# Side-chain changes in a minibinder for a methyltransferase-like protein

The target is an (S)-scoulerine 9-O-methyltransferase-like protein from Juglandaceae, possibly a single domain of it.

Target sequence: MEVQEDGDHFISLQLAGLASAQMALRAAIDLKVFSIIADARPDAHLSAAEITSKIPTKDPSSAACTLERMLRVLGANSILSIARKPLGNNGEHGCHEWTYGLTKKSRCLVSSSTTDEATFSTSFILLVTEREMLESQRMIKDAVLDPRRSPFYKAYGVNFYDYMGEKPRLRQLFNEFRS

Starting binder sequence: MSEEKKFILKFIEEMENFKNAFVEAATNGKKKPTKKEKKELKNQLKILAEINLGLYPVVKELSEKDKARLSQGIAFIRFVDLNLIDPNADDDED

Modelled complex:
């Protein structure tokens, strides 16, 4: 019985959503969201407001709303664990707040992690979401139509190795993949 | 362990070696991968296609650590191959 295969007929929409998930993941790394959750307590689940309180922002209340939209994308992709917490210390019933915790997938993204697996995962996410890599990926079609040069070359007019000579940040990111 | 498992573990090591060589080339002033490195990449992509076709069922029996190594190797190799390596610009066509 294949009654539970409903997700398969939406597979192309799942793939289309991966760009938003990827960039939400990059933003969470840049904002240190996974470390904020890890540092709070063992197996913590924090609200968006609690996470935002640890992020330097000009407008914490508005930032919490924006952050929560990002966190929900990560939860939908099983990067964060989503739980509900009762609101109010005075016994308000039926009112809940969403809270967010780490999963096995996101524990390796905590900035204090030093394992080879943790280093690869964070570094690869940072690399593939750099502007240069996103712009290269936009040129895959053009490399199919004219395959003399890589997508990177089509985006930047130089080969990747020459470009790296001028970009110490990209070199630093690539050095993180050394075993 | 089975010969098939030994082959896949060796393949994982070969992908990690390619990654380290690519990183070295990209970060330390080399201008291009060698012909040997390009040939090795093509061989790795062929083996990955065979894995995707289910020709190596032993992959499902790998430890969680080795499955992670395999996934990381796959992610790196495919990204570099699709986006970063010039197919003809580094060849000497004299």
């Amino acid at each position: 019985m294949e009654v539970q295969e409903d997700g398969d007929h939406f597979i192309s929409l799942q793939l289309a959503g991966l760009a938003s998930a990827q960039m939400a993941l990059r933003a969470a790394i840049d904002l240190k969201v996974f470390s904020i959750i890890a540092d709070a307590r063992p197996d913590a689940h924090l609200s968006a407001a609690e996470i935002t309180s640890k992020i330097p922002t000009k407008d914490p209340s508005s930032a919490a709303c924006t952050l929560e939209r990002m966190l929900r994308v990560l939860g939908a992709n099983s990067i964060l664990s989503i739980a509900r917490k009762p609101l109010g210390n005075n016994g308000e019933h039926g009112c809940h707040e969403w809270t967010y915790g780490l999963t096995k997938k996101s524990r390796c993204l905590v900035s204090s992690s030093t394992t080879d697996e943790a280093t690869f995962s964070t570094s690869f996410i940072l690399l593939v979401t750099e502007r240069e890599m996103l712009e290269s990926q936009r040129m895959i079609k053009d490399a199919v139509l004219d395959p003399r040069r890589s997508p990177f070359y089509k985006a930047y007019g130089v080969n990747f190795y020459d470009y790296m000579g001028e970009k110490p940040r990209l070199r630093q990111l690539f050095n993180e993949f050394r075993s | 362990m089975s010969e098939e498992k030994k082959f896949i573990l060796k393949f994982i090591e070969e992908m990690e070696n390619f990654k380290n060589a690519f990183v070295e080339a990209a970060t330390n002033g080399k201008k291009k991968p060698t012909k040997k490195e390009k040939k090795e990449l093509k061989n790795q992509l062929k083996i990955l296609a065979e894995i995707n076709l289910g020709l190596y069922p032993v992959v499902k029996e790998l430890s969680e650590k080795d499955k992670a190594r395999l996934s990381q190797g796959i992610a790196f190799i495919r990204f570099v191959d699709l986006n970063l390596i010039d197919p003809n610009a580094d060849d000497d066509e004299d």

All structures and binding outcomes here come from computation, not measurement.

Round 1. Q: What does D90I do in the loop at the binder's tail? A: It is expected to leave affinity about the same. D90 has no steady contact with the target, and isoleucine only grazes the target's R148. A hydrophobic side chain probably gains little with so little to cover. The starting design remains the parent sequence.

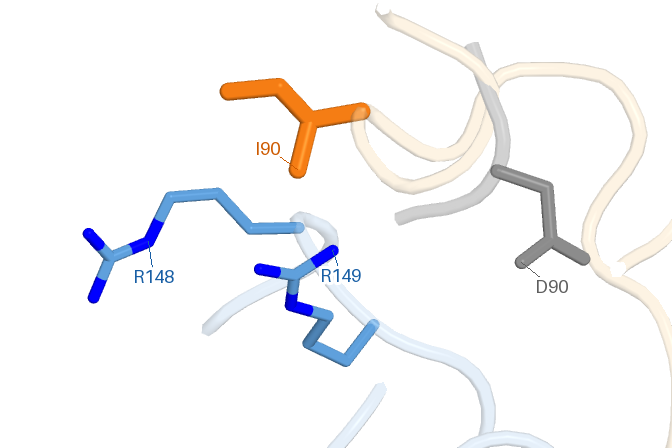
D90I near target R148 and R149, with the old binder overlaid on the new pose; in the close-ups, the old side chain is gray, the new one orange and target residues blue. Each close-up shows one of several predicted models, with close polar atoms joined by dashes; the text goes by what most predictions agree on, which may be fewer bonds.

Round 2. Q: How does N83L, in the binder's fourth helix, fare? A: This change is expected to enhance affinity. N83 contributes a backbone-to-backbone hydrogen bond with the target's F152. Leucine keeps that bond and adds side-chain packing against the target's S136, Q137, I140 and P151, while binder F79 also reaches target L127. Leucine likely fills a surface that the polar asparagine leaves unused. N83L joins the parent sequence.

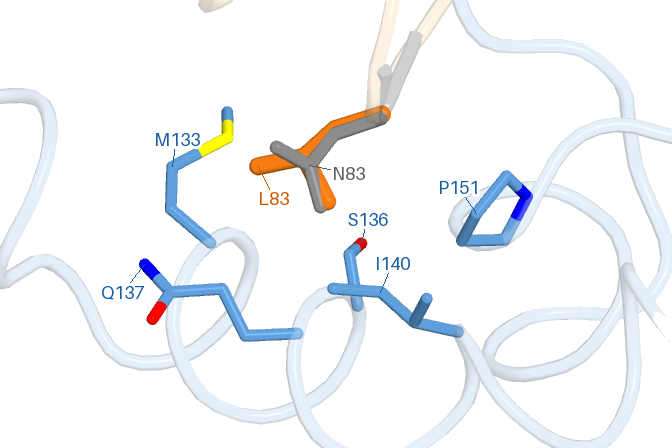
N83L with target M133, S136, Q137, I140 and P151.

Round 3. Q: What happens with V23I in the binder's first helix? A: The prediction is reduced affinity. V23 rests against the target's F174 and R178. Isoleucine keeps both and adds F177, but binder N20 loses a hydrogen bond to target S179. The extra carbon may nudge the helix out of its preferred position, so more contact need not mean a better fit. V23 stays.

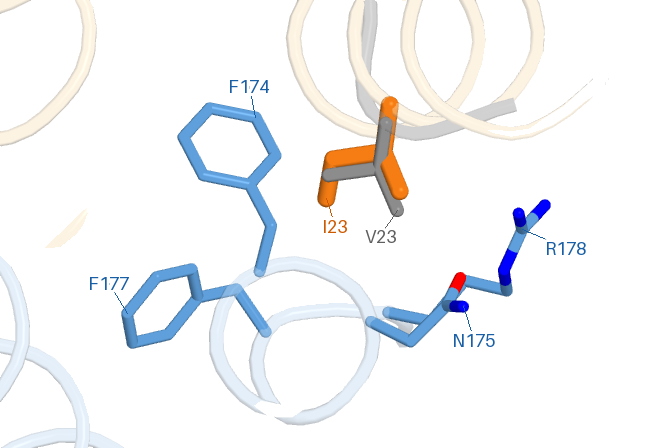
V23I with target F174, N175, F177 and R178.

Round 4. Q: What about N28D, in the loop after that helix? A: Affinity is expected to fall. N28 brushes the target's R178, and although a negative charge might seem a natural partner for arginine, D28 makes no steady contact. Salt bridges from binder E24 to target R178 and from binder D86 to target R149 also disappear. The added charge may disturb the arrangement around R178, though the more distant loss has no clear cause. The change is dropped.

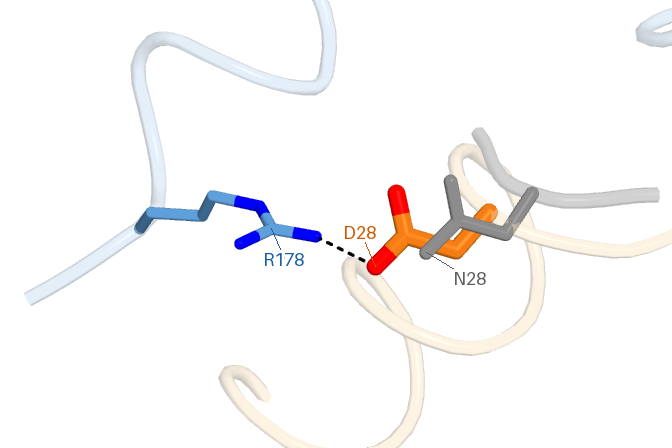
N28D with target R178.

Round 5. Q: How does the fourth helix respond to L84S? A: Serine is expected to reduce affinity. L84 nestles against the target's M133, F152 and F160, whereas S84 reaches only F160, and binder A26 loses its own contact with that ring. A small polar side chain probably leaves this hydrophobic patch underfilled. The parent sequence keeps leucine.

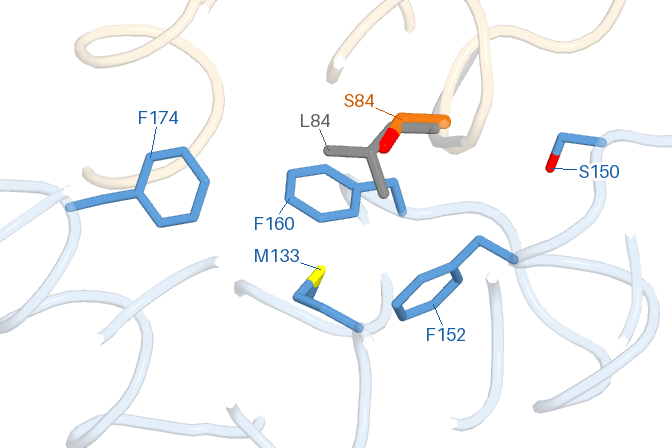
L84S with target M133, S150, F152, F160 and F174.

Round 6. Q: What is the effect of Q72E, earlier in the same helix? A: Predicted affinity holds roughly steady. Glutamine and glutamate both lie against the target's F120, although binder A68 loses contact with target E117. The two side chains have similar shapes, which may matter more here than charge. Q72 is retained.

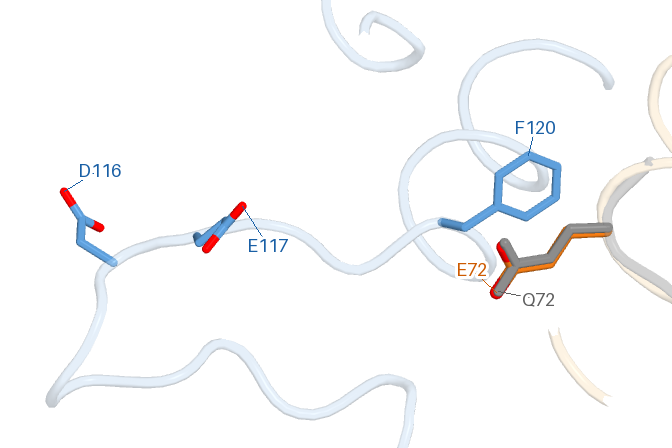
Q72E with target D116, E117 and F120.

Round 7. Q: And L82I, also in the fourth helix? A: No real shift in affinity is expected. Either side chain touches the target's I140, so this hydrophobic contact seems to tolerate a different branching pattern. The parent sequence is unchanged.

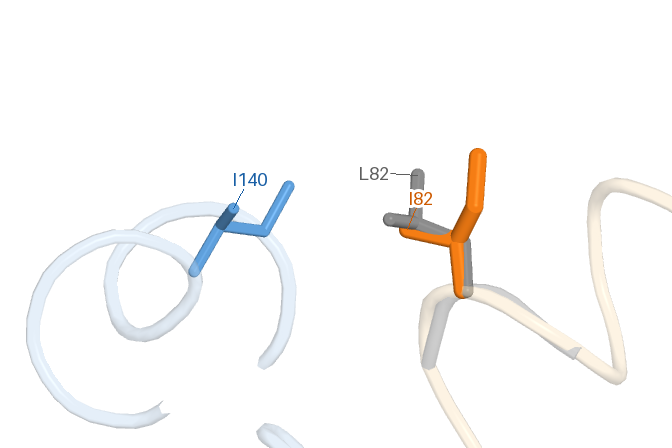
L82I with target I140.

Round 8. Q: What follows from F79G, one turn back along that helix? A: It is expected to reduce affinity sharply. F79 lies against the target's F124, L127, V128 and M133, and glycine holds none of them. Binder Q72 and F76 pick up F124, but the first helix loses contacts with target Y161, F174 and R178. Removing the ring likely leaves a hydrophobic cavity, and glycine's flexibility may also weaken the helix. F79 stays.

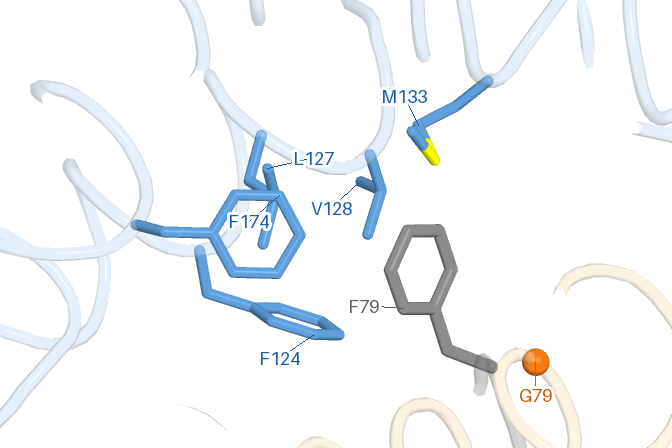
F79G with target F124, L127, V128, M133 and F174.

Round 9. Q: Where does A75I, another turn back, leave the design? A: Expected affinity is about level with the parent sequence. A75 touches the target's F124, and isoleucine extends to F120 as well. There appears to be room for a larger side chain, but filling it brings no clear benefit. Alanine remains.

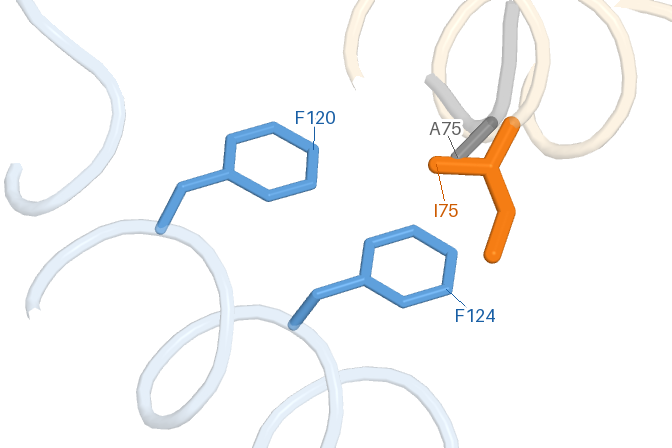
A75I with target F120 and F124.

Round 10. Q: What does I85T do, just past the fourth helix? A: Threonine is expected to enhance affinity. Both residues only skim the target's S150, so local contacts do not explain the result. Elsewhere, binder K19 gains packing on target F177, binder T27 a hydrogen bond to target N175, and binder K32 a salt bridge to target D162. The binder's N20 loses a hydrogen bond to target S179, and its V23 loses target F174. A more polar residue may suit this loop and let the binder settle differently. I85T is carried forward alongside N83L.

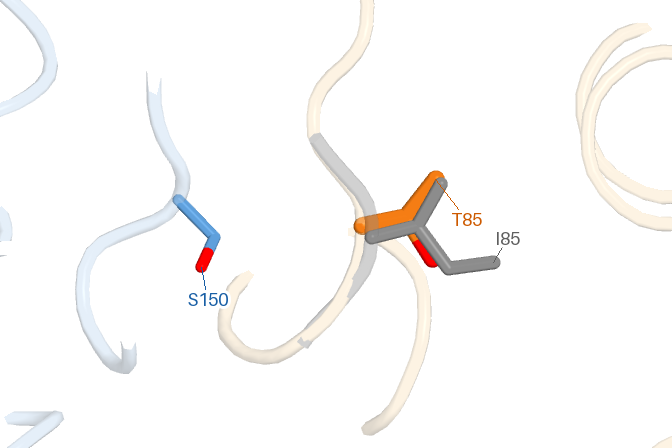
I85T with target S150.

Round 11. Q: How does F79H compare with the parent sequence? A: A drop in affinity is predicted. In the current parent sequence, F79 contacts the target's F124, L127, V128, M133 and F174. Histidine loses L127 and F174, and the binder's T27 hydrogen bond to target N175 and K32 salt bridge to target D162 go too. The smaller, more polar ring is probably a poorer match for this oily pocket. The change is set aside.

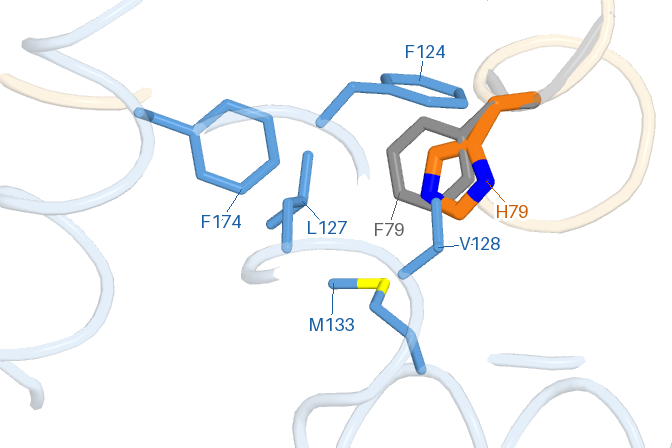
F79H with target F124, L127, V128, M133 and F174.

Round 12. Q: What comes of P87L in the binder's tail? A: This one is expected to reduce affinity. P87 lightly touches the target's P147, while leucine finds no steady partner. Farther away, the binder loses the T27 and K32 interactions with target N175 and D162, plus its K38 contact with target Y161. Proline's rigidity may help shape the tail, since its direct contact seems too slight to account for the result. P87 is kept.

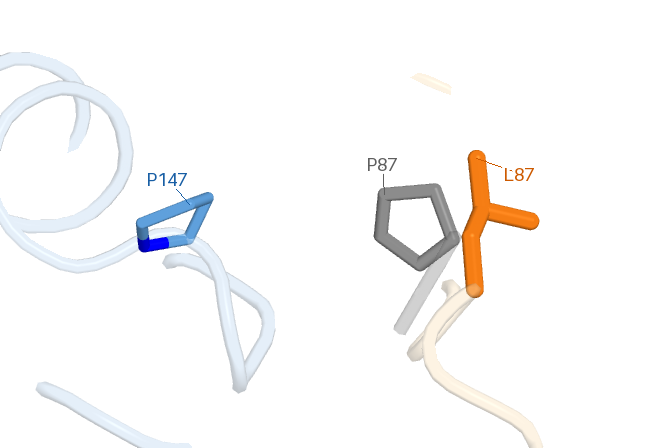
P87L with target P147.

Round 13. Q: What happens at the end of the fourth helix with L84M? A: A large reduction in affinity is expected. Methionine touches the same target residues as leucine: M133, F152 and F160. The distant losses match those seen with P87L, so contacts alone do not explain the size of the drop. Together with L84S, this suggests that the site depends on leucine's compact, branched shape as well as its hydrophobicity. L84 stays.

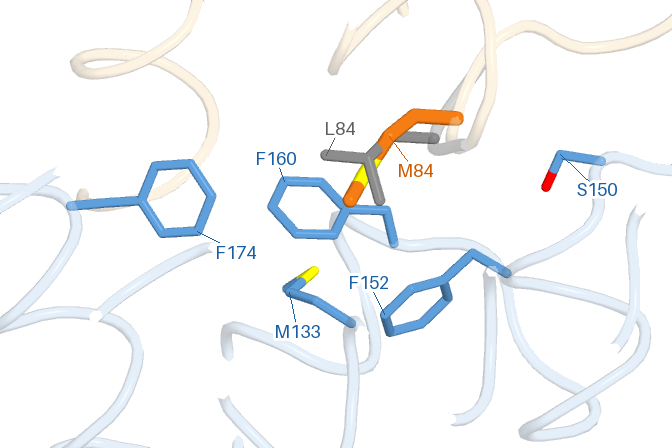
L84M with target M133, S150, F152, F160 and F174.

Round 14. Q: What does F79Y do in the same helix? A: Tyrosine is expected to reduce affinity. It retains the target's F124, V128 and M133 but, like histidine, gives up L127 and F174. Binder K32 and K38 also lose target D162 and Y161. The hydroxyl may be awkward to accommodate, and all the variants at position 79 are consistent with a preference for a large, wholly nonpolar ring. The parent sequence keeps phenylalanine.

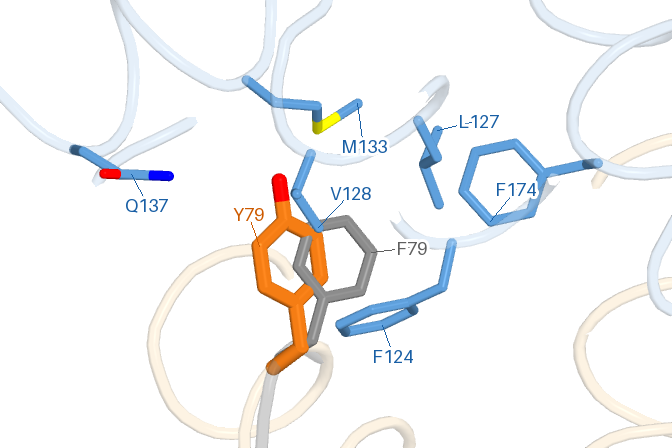
F79Y with target F124, L127, V128, M133, Q137 and F174.

Round 15. Q: How does D91E, in the binder's tail, turn out? A: Predicted affinity is essentially unchanged. Neither residue makes steady contact with the target, and the charge is preserved, so the extra length probably has nothing to act on. D91 remains.

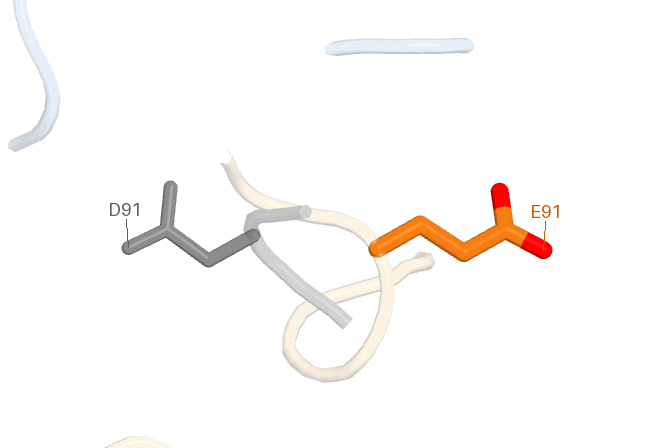
D91E with the old binder overlaid on the new pose and no target residue near enough to draw.

The best design overall is N83L+I85T. It has a confidently modelled interface and is expected to enhance affinity greatly over the starting design.

Final binder sequence: MSEEKKFILKFIEEMENFKNAFVEAATNGKKKPTKKEKKELKNQLKILAEINLGLYPVVKELSEKDKARLSQGIAFIRFVDLLLTDPNADDDED

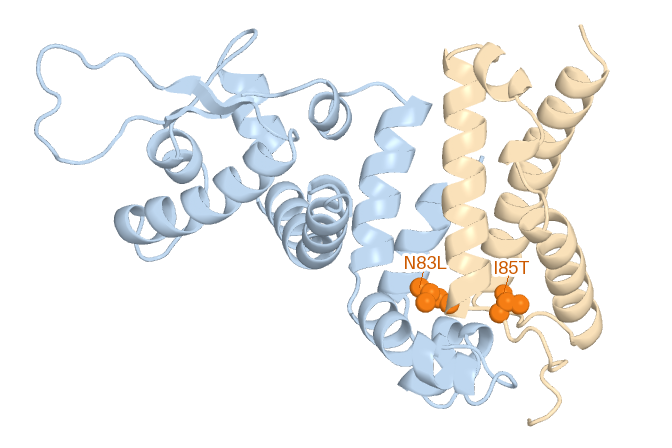
The whole final complex, with the target pale blue, the binder pale orange and the side chains that differ from the start as orange spheres.

For this target, the predictions favor a closely fitted hydrophobic core on the binder's fourth helix. That means phenylalanine at 79 against target F124, L127, V128, M133 and F174, leucine at 83 against target S136, Q137, I140 and P151, and leucine at 84 against target M133, F152 and F160. The binder's first helix adds packing through F22 and V23, with valine preferred over isoleucine at 23.

Around that core, the models show salt bridges from binder E24, K32 and D86 to target R178, D162 and R149, respectively, and hydrogen bonds from binder K19, N20 and T27, though none of these binder positions is tested directly. In the binder's tail, the predictions favor threonine at 85 and proline at 87, while positions 72, 75, 82, 90 and 91 tolerate the changes tried without a clear gain. They argue against removing the ring at 79 or making it more polar, replacing L84 with serine or even methionine, and placing aspartate at 28.